Editing a minibinder against a TetR family regulator

Target, a TetR family transcriptional regulator from Actinomycetes: MTRRDGAALIRAAAERLIAERGIDVPLRDIAAAAHQRNNSAVQYHFGTRDRLITAIVEEGNAAPEARRLELLAEAETQAGGDEVRTLVELIVRPIAEIPYEGGSTHYARFLEQVRNHPAVLGDTAHWTLESPAMRIIMARLDRALAGTQTAALRRMRLTSMATAMFALLANRERELEAGDLDATEAEAATANIVDVLVAILRASPSPKVLAVVRDAH

Starting binder, 67 residues: DDDDDDDDEEDEILDKLEKELFKEILEIFRELIRANKNGGSPKEKASLMSRLDKLLDRYFDVLRRIA

Structure prediction before any mutation:
Amino acid sequence: MTRRDGAALIRAAAERLIAERGIDVPLRDIAAAAHQRNNSAVQYHFGTRDRLITAIVEEGNAAPEARRLELLAEAETQAGGDEVRTLVELIVRPIAEIPYEGGSTHYARFLEQVRNHPAVLGDTAHWTLESPAMRIIMARLDRALAGTQTAALRRMRLTSMATAMFALLANRERELEAGDLDATEAEAATANIVDVLVAILRASPSPKVLAVVRDAH
Amino acid sequence: DDDDDDDDEEDEILDKLEKELFKEILEIFRELIRANKNGGSPKEKASLMSRLDKLLDRYFDVLRRIA
Repeated sequence: MTRRDGAALIRAAAERLIAERGIDVPLRDIAAAAHQRNNSAVQYHFGTRDRLITAIVEEGNAAPEARRLELLAEAETQAGGDEVRTLVELIVRPIAEIPYEGGSTHYARFLEQVRNHPAVLGDTAHWTLESPAMRIIMARLDRALAGTQTAALRRMRLTSMATAMFALLANRERELEAGDLDATEAEAATANIVDVLVAILRASPSPKVLAVVRDAH
Repeated sequence: DDDDDDDDEEDEILDKLEKELFKEILEIFRELIRANKNGGSPKEKASLMSRLDKLLDRYFDVLRRIA
């Protein structure tokens, strides 16, 4: 077994166990689940839990990132339409499209468990360099909302949207694994996630929210 | 008066520039995808990444000026 085979087995085991048990699952349990004889195999391949989580995010985000660039190119050729909805579609659909063929993926549930980790928050230098499509989408989404929302409201709403997205995608993934959704129902679940996230971004702010998101002057 | 007309023209120029920069960014990404698929050299990929970084900096600067 090559060093690369061991690292791939560890990433797959960690993704599953973190999805099932949370971010604090012992590294030795990950090594055992990856069929590694050495209890320190995770440390040998990745050094730390944080580096392992980062490696899983970078690996899992590569295909969605490439897909988002393709979808951005396609969307650019379309005249008119709902830009906010289109951009939310581009965020959601590439994650929802991760195939279960040949085995199950736990990536959406993993992301839910690690959503506050620096590798996912999207504000580190390496995240922005590694996810230019997502950075473009988020910047365009922020601009699309700027005509009707203050900067403070936009930050609040984009944070709420991202938080909800991780939970909703994770729940859809659980339903798929349970065999609760046929192909038509799986697509409806994706469309519903987009509907809900757009509604979060467009919700009318209550007076208590307006009191803290207005300009101080 | 003349300031009002200049602002309208600047907004139109910034909107056009944003669209042109975005198209250039997409083209660089398409080139990166082709280079990865066809086994492009590390030097070619590094050159494309450098160009992409410059375009992204310019693009986000334009977005800030529009907003």

The site is a helical surface where the target's nonpolar L69, L72, A73, P132, I136 and A139 lie beside its charged E76, R135, R140 and R143. The binder meets it with E18, F22, L26 and F29 on helix 1, and L56, Y59, F60, L63 and I66 on helix 2. Each mutant edits the best binder so far, the incumbent, and is compared with it. All structures and binding effects here come from computation, not measurement.

1. Q: Does F22->R/F29->Y strengthen, weaken or preserve binding? A: It weakens it, by this estimate. Binder F22 lies against target L72, E76, I136 and R140, and F29 against L69 and P132. The mutant has no reliable pose. Arginine may suit the partly greasy patch poorly, but the two edits cannot be separated here.

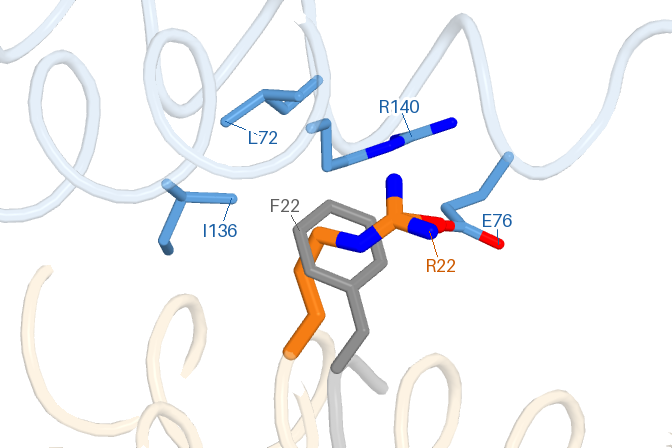
F22->R beside target L72, E76, I136 and R140, with the old side chain gray, the new one orange and target residues blue. Each close-up shows one of several predicted models, with close polar atoms joined by dashes; a bond that most other predictions lack is treated as absent in the text.

2. Q: Does I33->L tend to improve or spoil binding? A: It seems to do neither in the prediction. Neither isomer makes steady target contact from this helix 1 position, which may explain the indifference, although binder F29 loses touch with target P132. The incumbent stays.

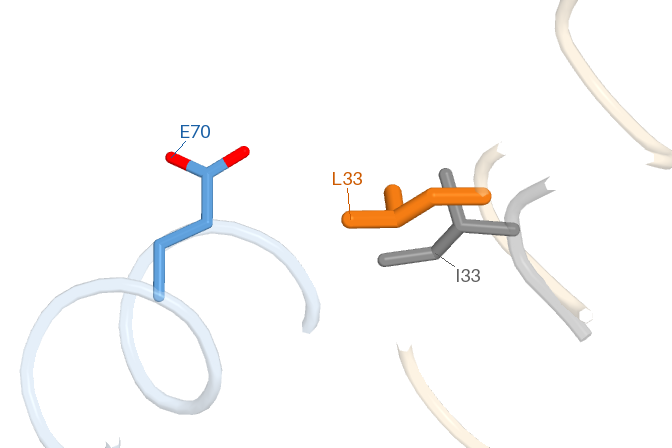
I33->L with target E70.

3. Q: Could F22->H/F60->Y cost the binder some grip? A: Yes, the predicted grip loosens. Binder F60 rests on target R135, I136 and A139, while F22 holds the patch around L72. Both edits make a contacting ring more polar, a plausible cost, but the mutant cannot be placed with confidence.

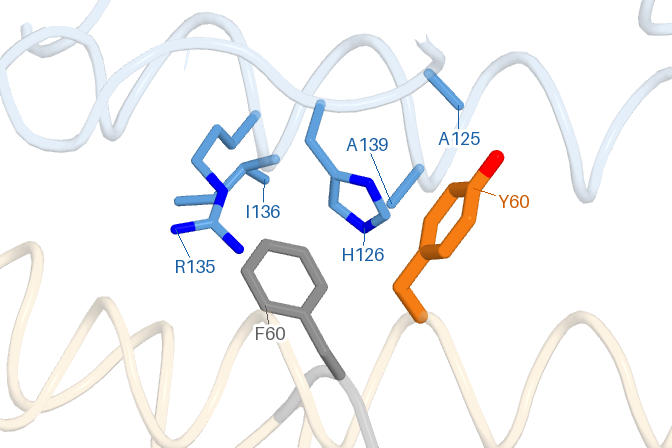
F60->Y with target A125, H126, R135, I136 and A139.

4. Q: Is L26->M deleterious to binding? A: No, it is predicted to be about neutral. Binder L26 touches target L72 and A73. Methionine keeps the position nonpolar, but its pose is uncertain, so those contacts may not survive. The edit is not kept.

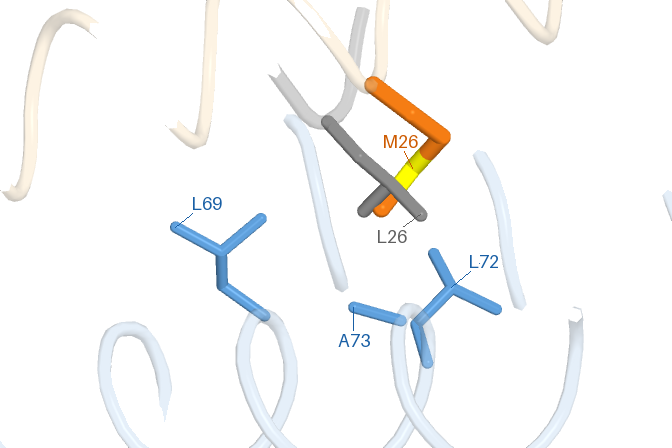
L26->M with target L69, L72 and A73.

5. Q: What is the best estimate of how L26->I/L63->F affects binding? A: It strengthens it greatly, by this estimate. Binder I26 keeps target A73 and trades L72 for L69. Where L63 reached only target A139, F63 also meets R140 and R143, whose long side chains can lie against a ring. Binder R30 gains a salt bridge to target E70, while L56 leaves I136. Broader packing probably helps, though neither edit can claim the credit alone. This mutant becomes the incumbent.

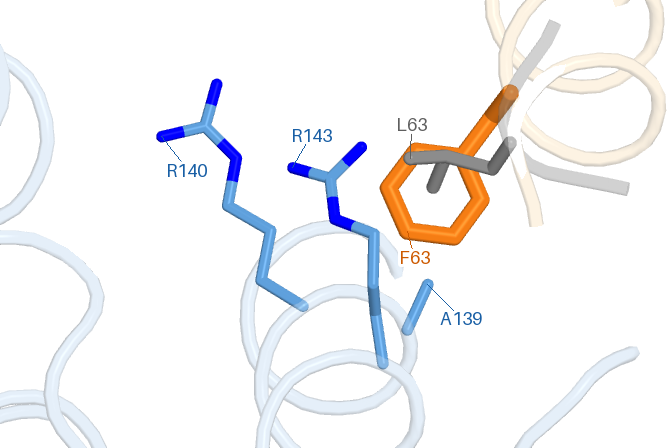
L63->F with target A139, R140 and R143.

6. Q: Is F22->L/Y59->E likely to improve or spoil binding? A: It is predicted to spoil it badly. In the incumbent, F22 also reaches target A73, and Y59 leans on I136 while hydrogen bonding to R140. The mutant yields no dependable pose. Glutamate might pair with arginine, but losing both rings probably sacrifices too much packing.

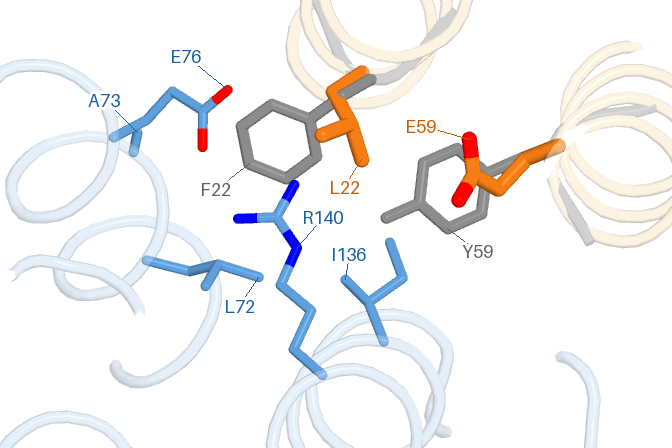
F22->L/Y59->E laid onto the earlier design's pose, with target L72, A73, E76, I136 and R140.

7. Q: Could E18->K/L56->F loosen the binder's hold? A: Yes, the modelled hold loosens sharply. Binder E18 forms a salt bridge with target R143, whereas K18 has no steady contact. F56 extends leucine's contact with target P132 to R135 and I136, and binder F63 gains a backbone hydrogen bond to R143. The charge reversal may outweigh these additions, or the ring may itself fit poorly.

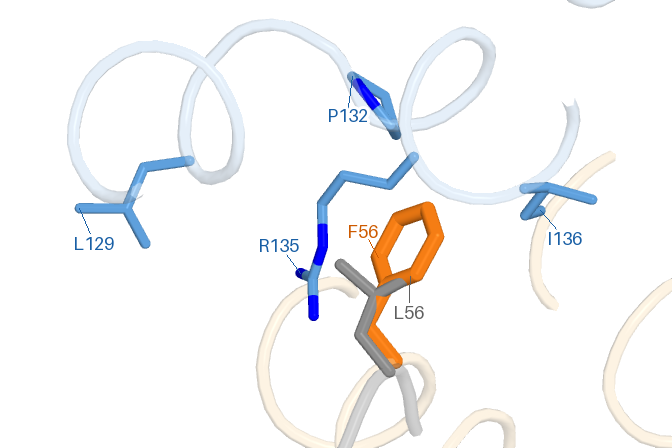
L56->F with target L129, P132, R135 and I136.

8. Q: Is F22->W deleterious? A: Yes, strongly so in the prediction. Tryptophan keeps target L72, I136 and R140 but loses A73 and E76. Binder F29 gains L72 and I136, and I33 meets E70. However, I26 leaves target L69, Y59 leaves I136, and the salt bridge from R30 to E70 breaks. The larger ring seems to shift the whole fit.

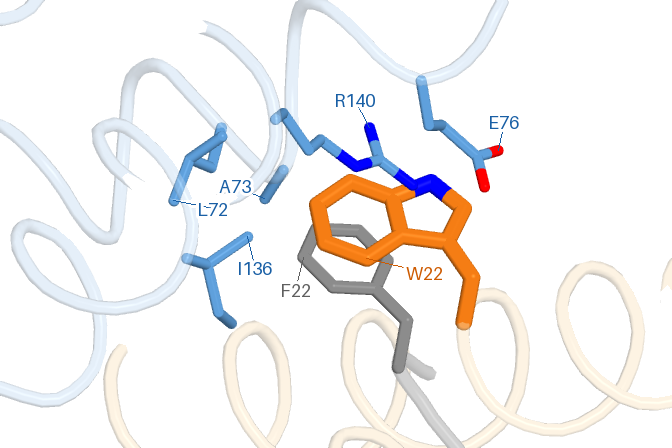
F22->W with target L72, A73, E76, I136 and R140.

9. Q: Does L56->F/F60->Y strengthen, weaken or preserve binding? A: It weakens it greatly, by this estimate. Binder L56 sits on target P132, and F60, a turn along helix 2, covers R135, I136 and A139. No trustworthy pose emerges. Crowding or a poorly accommodated hydroxyl could be responsible.

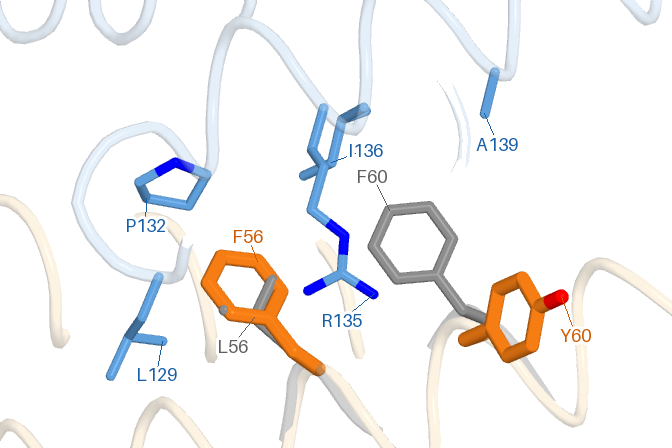
L56->F/F60->Y laid onto the earlier design's pose, with target L129, P132, R135, I136 and A139.

10. Q: Does Y59->M tend to improve or spoil binding? A: It spoils predicted binding severely. Binder Y59 offers a ring to target I136 and a hydrogen bond to R140. The mutant's placement is unresolved, but methionine has neither ring nor hydroxyl, suggesting that nonpolar character alone is insufficient here.

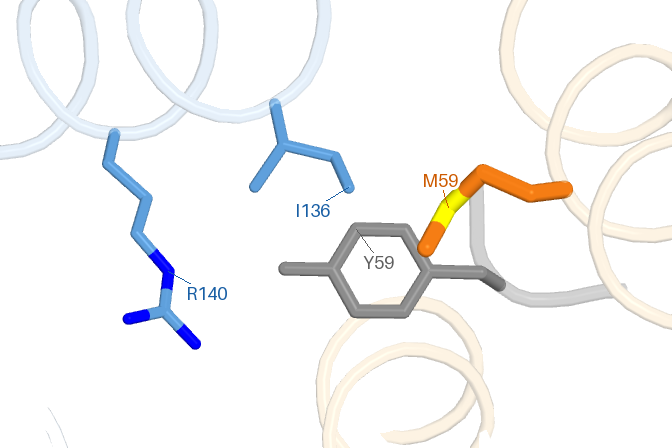
Y59->M with target I136 and R140.

11. Q: Could L56->W cost the binder some grip? A: Yes, a great deal of its computed grip. Leucine's contact with target P132 gives way to an uncertain pose. With the edit made alone, the likely inference is that this position has little room for a bulky aromatic, which also fits both mutants carrying F56.

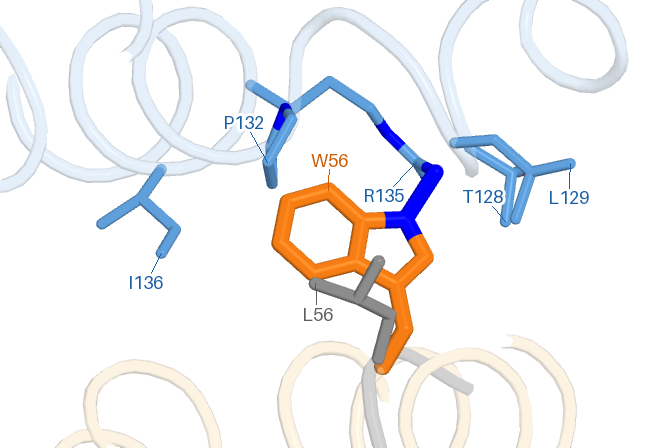
L56->W with target T128, L129, P132, R135 and I136.

12. Q: Is D53->V deleterious to binding? A: Yes, it is predicted to be. On binder helix 2, both aspartate and valine touch target L129. A nonpolar partner for leucine looks reasonable, and the contacts do not explain the loss.

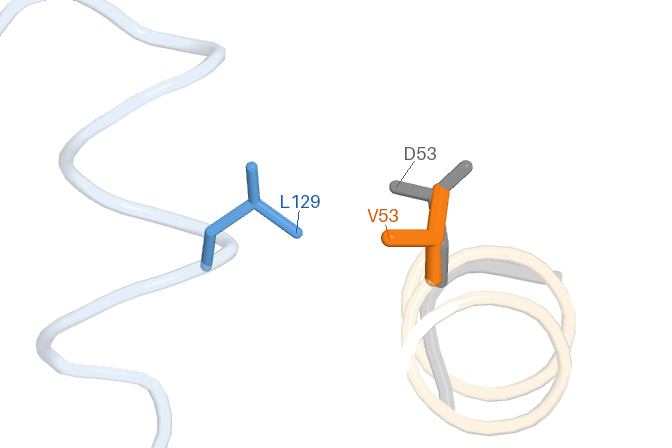
D53->V with target L129.

13. Q: What is the estimated effect of I25->L/F63->T? A: Predicted binding is much weaker. Binder position 25 only grazes target I136 with either residue. F63 spans target A139, R140 and R143, while small, polar T63 merely brushes R143. Binder F22 also loses A73, I26 loses L69, and R30 loses its bridge to E70. Removing the ring is the likelier cause, though it is not tested alone.

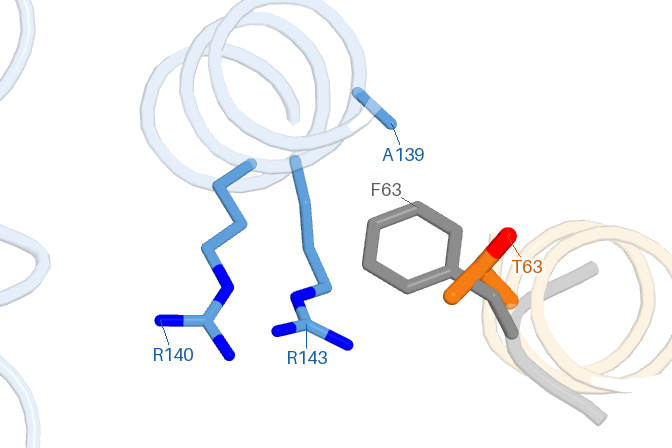
F63->T with target A139, R140 and R143.

14. Q: Should I25->M/F29->K improve or spoil binding? A: It is expected to spoil it considerably. Binder I25 is marginal at target I136, but F29 lies against E65, L69 and P132. The mutant has no convincing pose. Lysine could pair with E65, yet would probably cover the nonpolar residues less well than a ring.

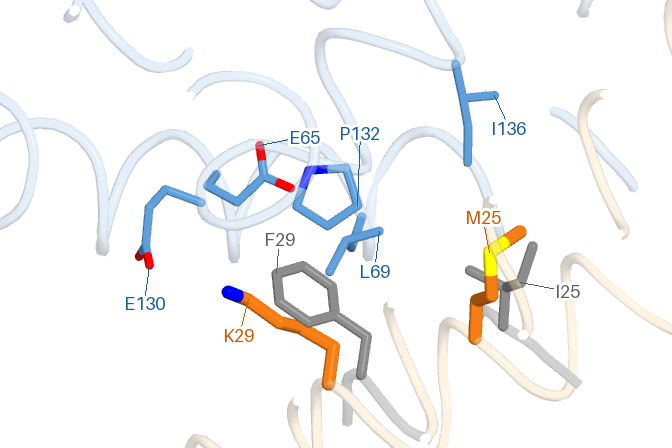
I25->M/F29->K with target E65, L69, E130, P132 and I136.

15. Q: Could F29->Y cost the binder some of its grip? A: No, the predicted grip tightens greatly. Tyrosine keeps the packing on target E65, L69 and P132 and adds a hydrogen bond to E65, so it appears to serve both the polar and nonpolar neighbors. This points to R22 as the liability in the first mutant, although the background differs. Y29 joins the incumbent.

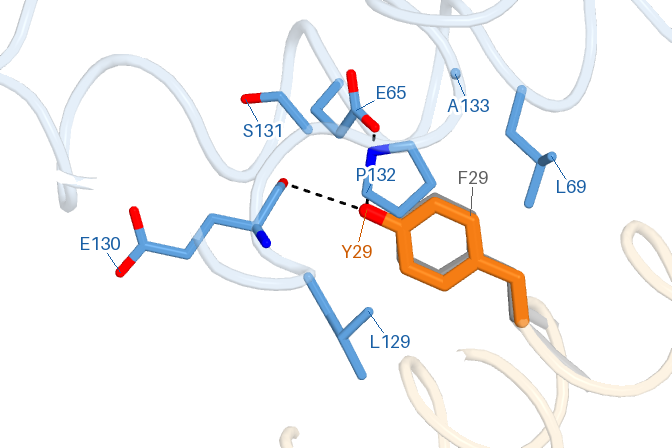
F29->Y with target E65, L69, L129, E130, S131, P132 and A133.

16. Q: Is E12->A/D53->Q deleterious? A: Yes, according to the prediction. Binder position 12 has no steady target contact before or after. D53 has none in this incumbent, while Q53 reaches target L129. Meanwhile binder Y29 loses its hydrogen bond to target E65, which may account for the decline, though the responsible edit is unclear.

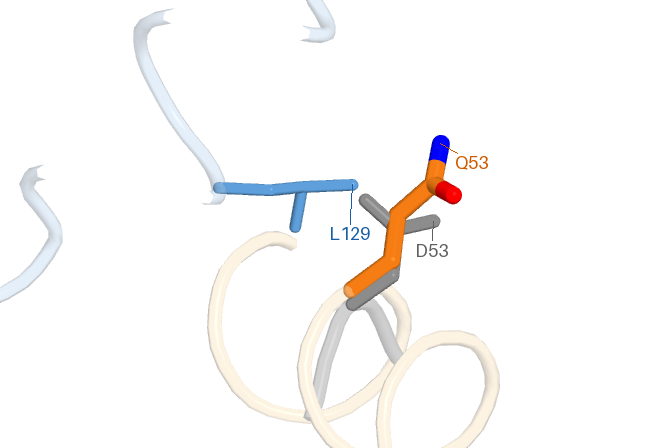
D53->Q with target L129.

The best design carries L26->I/F29->Y/L63->F. It is predicted to bind far better than the start, with a confidently modelled interface.

Final binder: DDDDDDDDEEDEILDKLEKELFKEIIEIYRELIRANKNGGSPKEKASLMSRLDKLLDRYFDVFRRIA

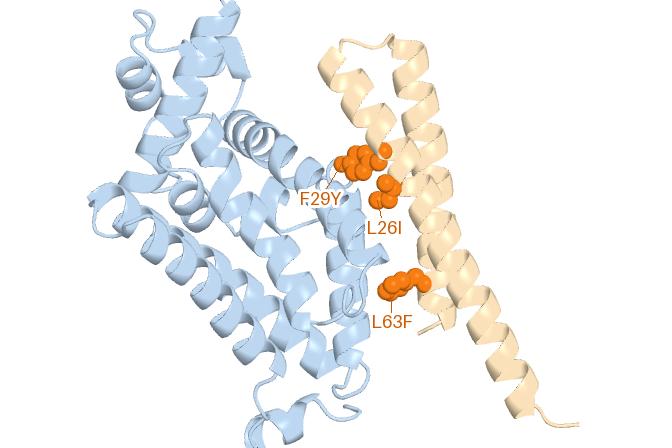
The final complex, with the target pale blue, the binder pale orange and side chains that differ from the start as orange spheres.

The predictions favor a binder with an aromatic core of carefully sized rings. Phenylalanine suits position 22 against target L72, A73 and I136, position 60 against R135, I136 and A139, and position 63 against A139, R140 and R143. Tyrosine suits positions 29 and 59, where it both packs and hydrogen bonds, to target E65 and R140 respectively. Aliphatic I26 and L56 cover target L69, A73 and P132, and binder E18 and R30 supply opposite charges for target R143 and E70.

The predictions disfavor extra bulk at 22 or 56, methionine at 59, and valine at 53. Less certainly, since these edits come in pairs, they argue against reversing the charge at 18, adding a hydroxyl at 60, or replacing the core rings with small or charged side chains.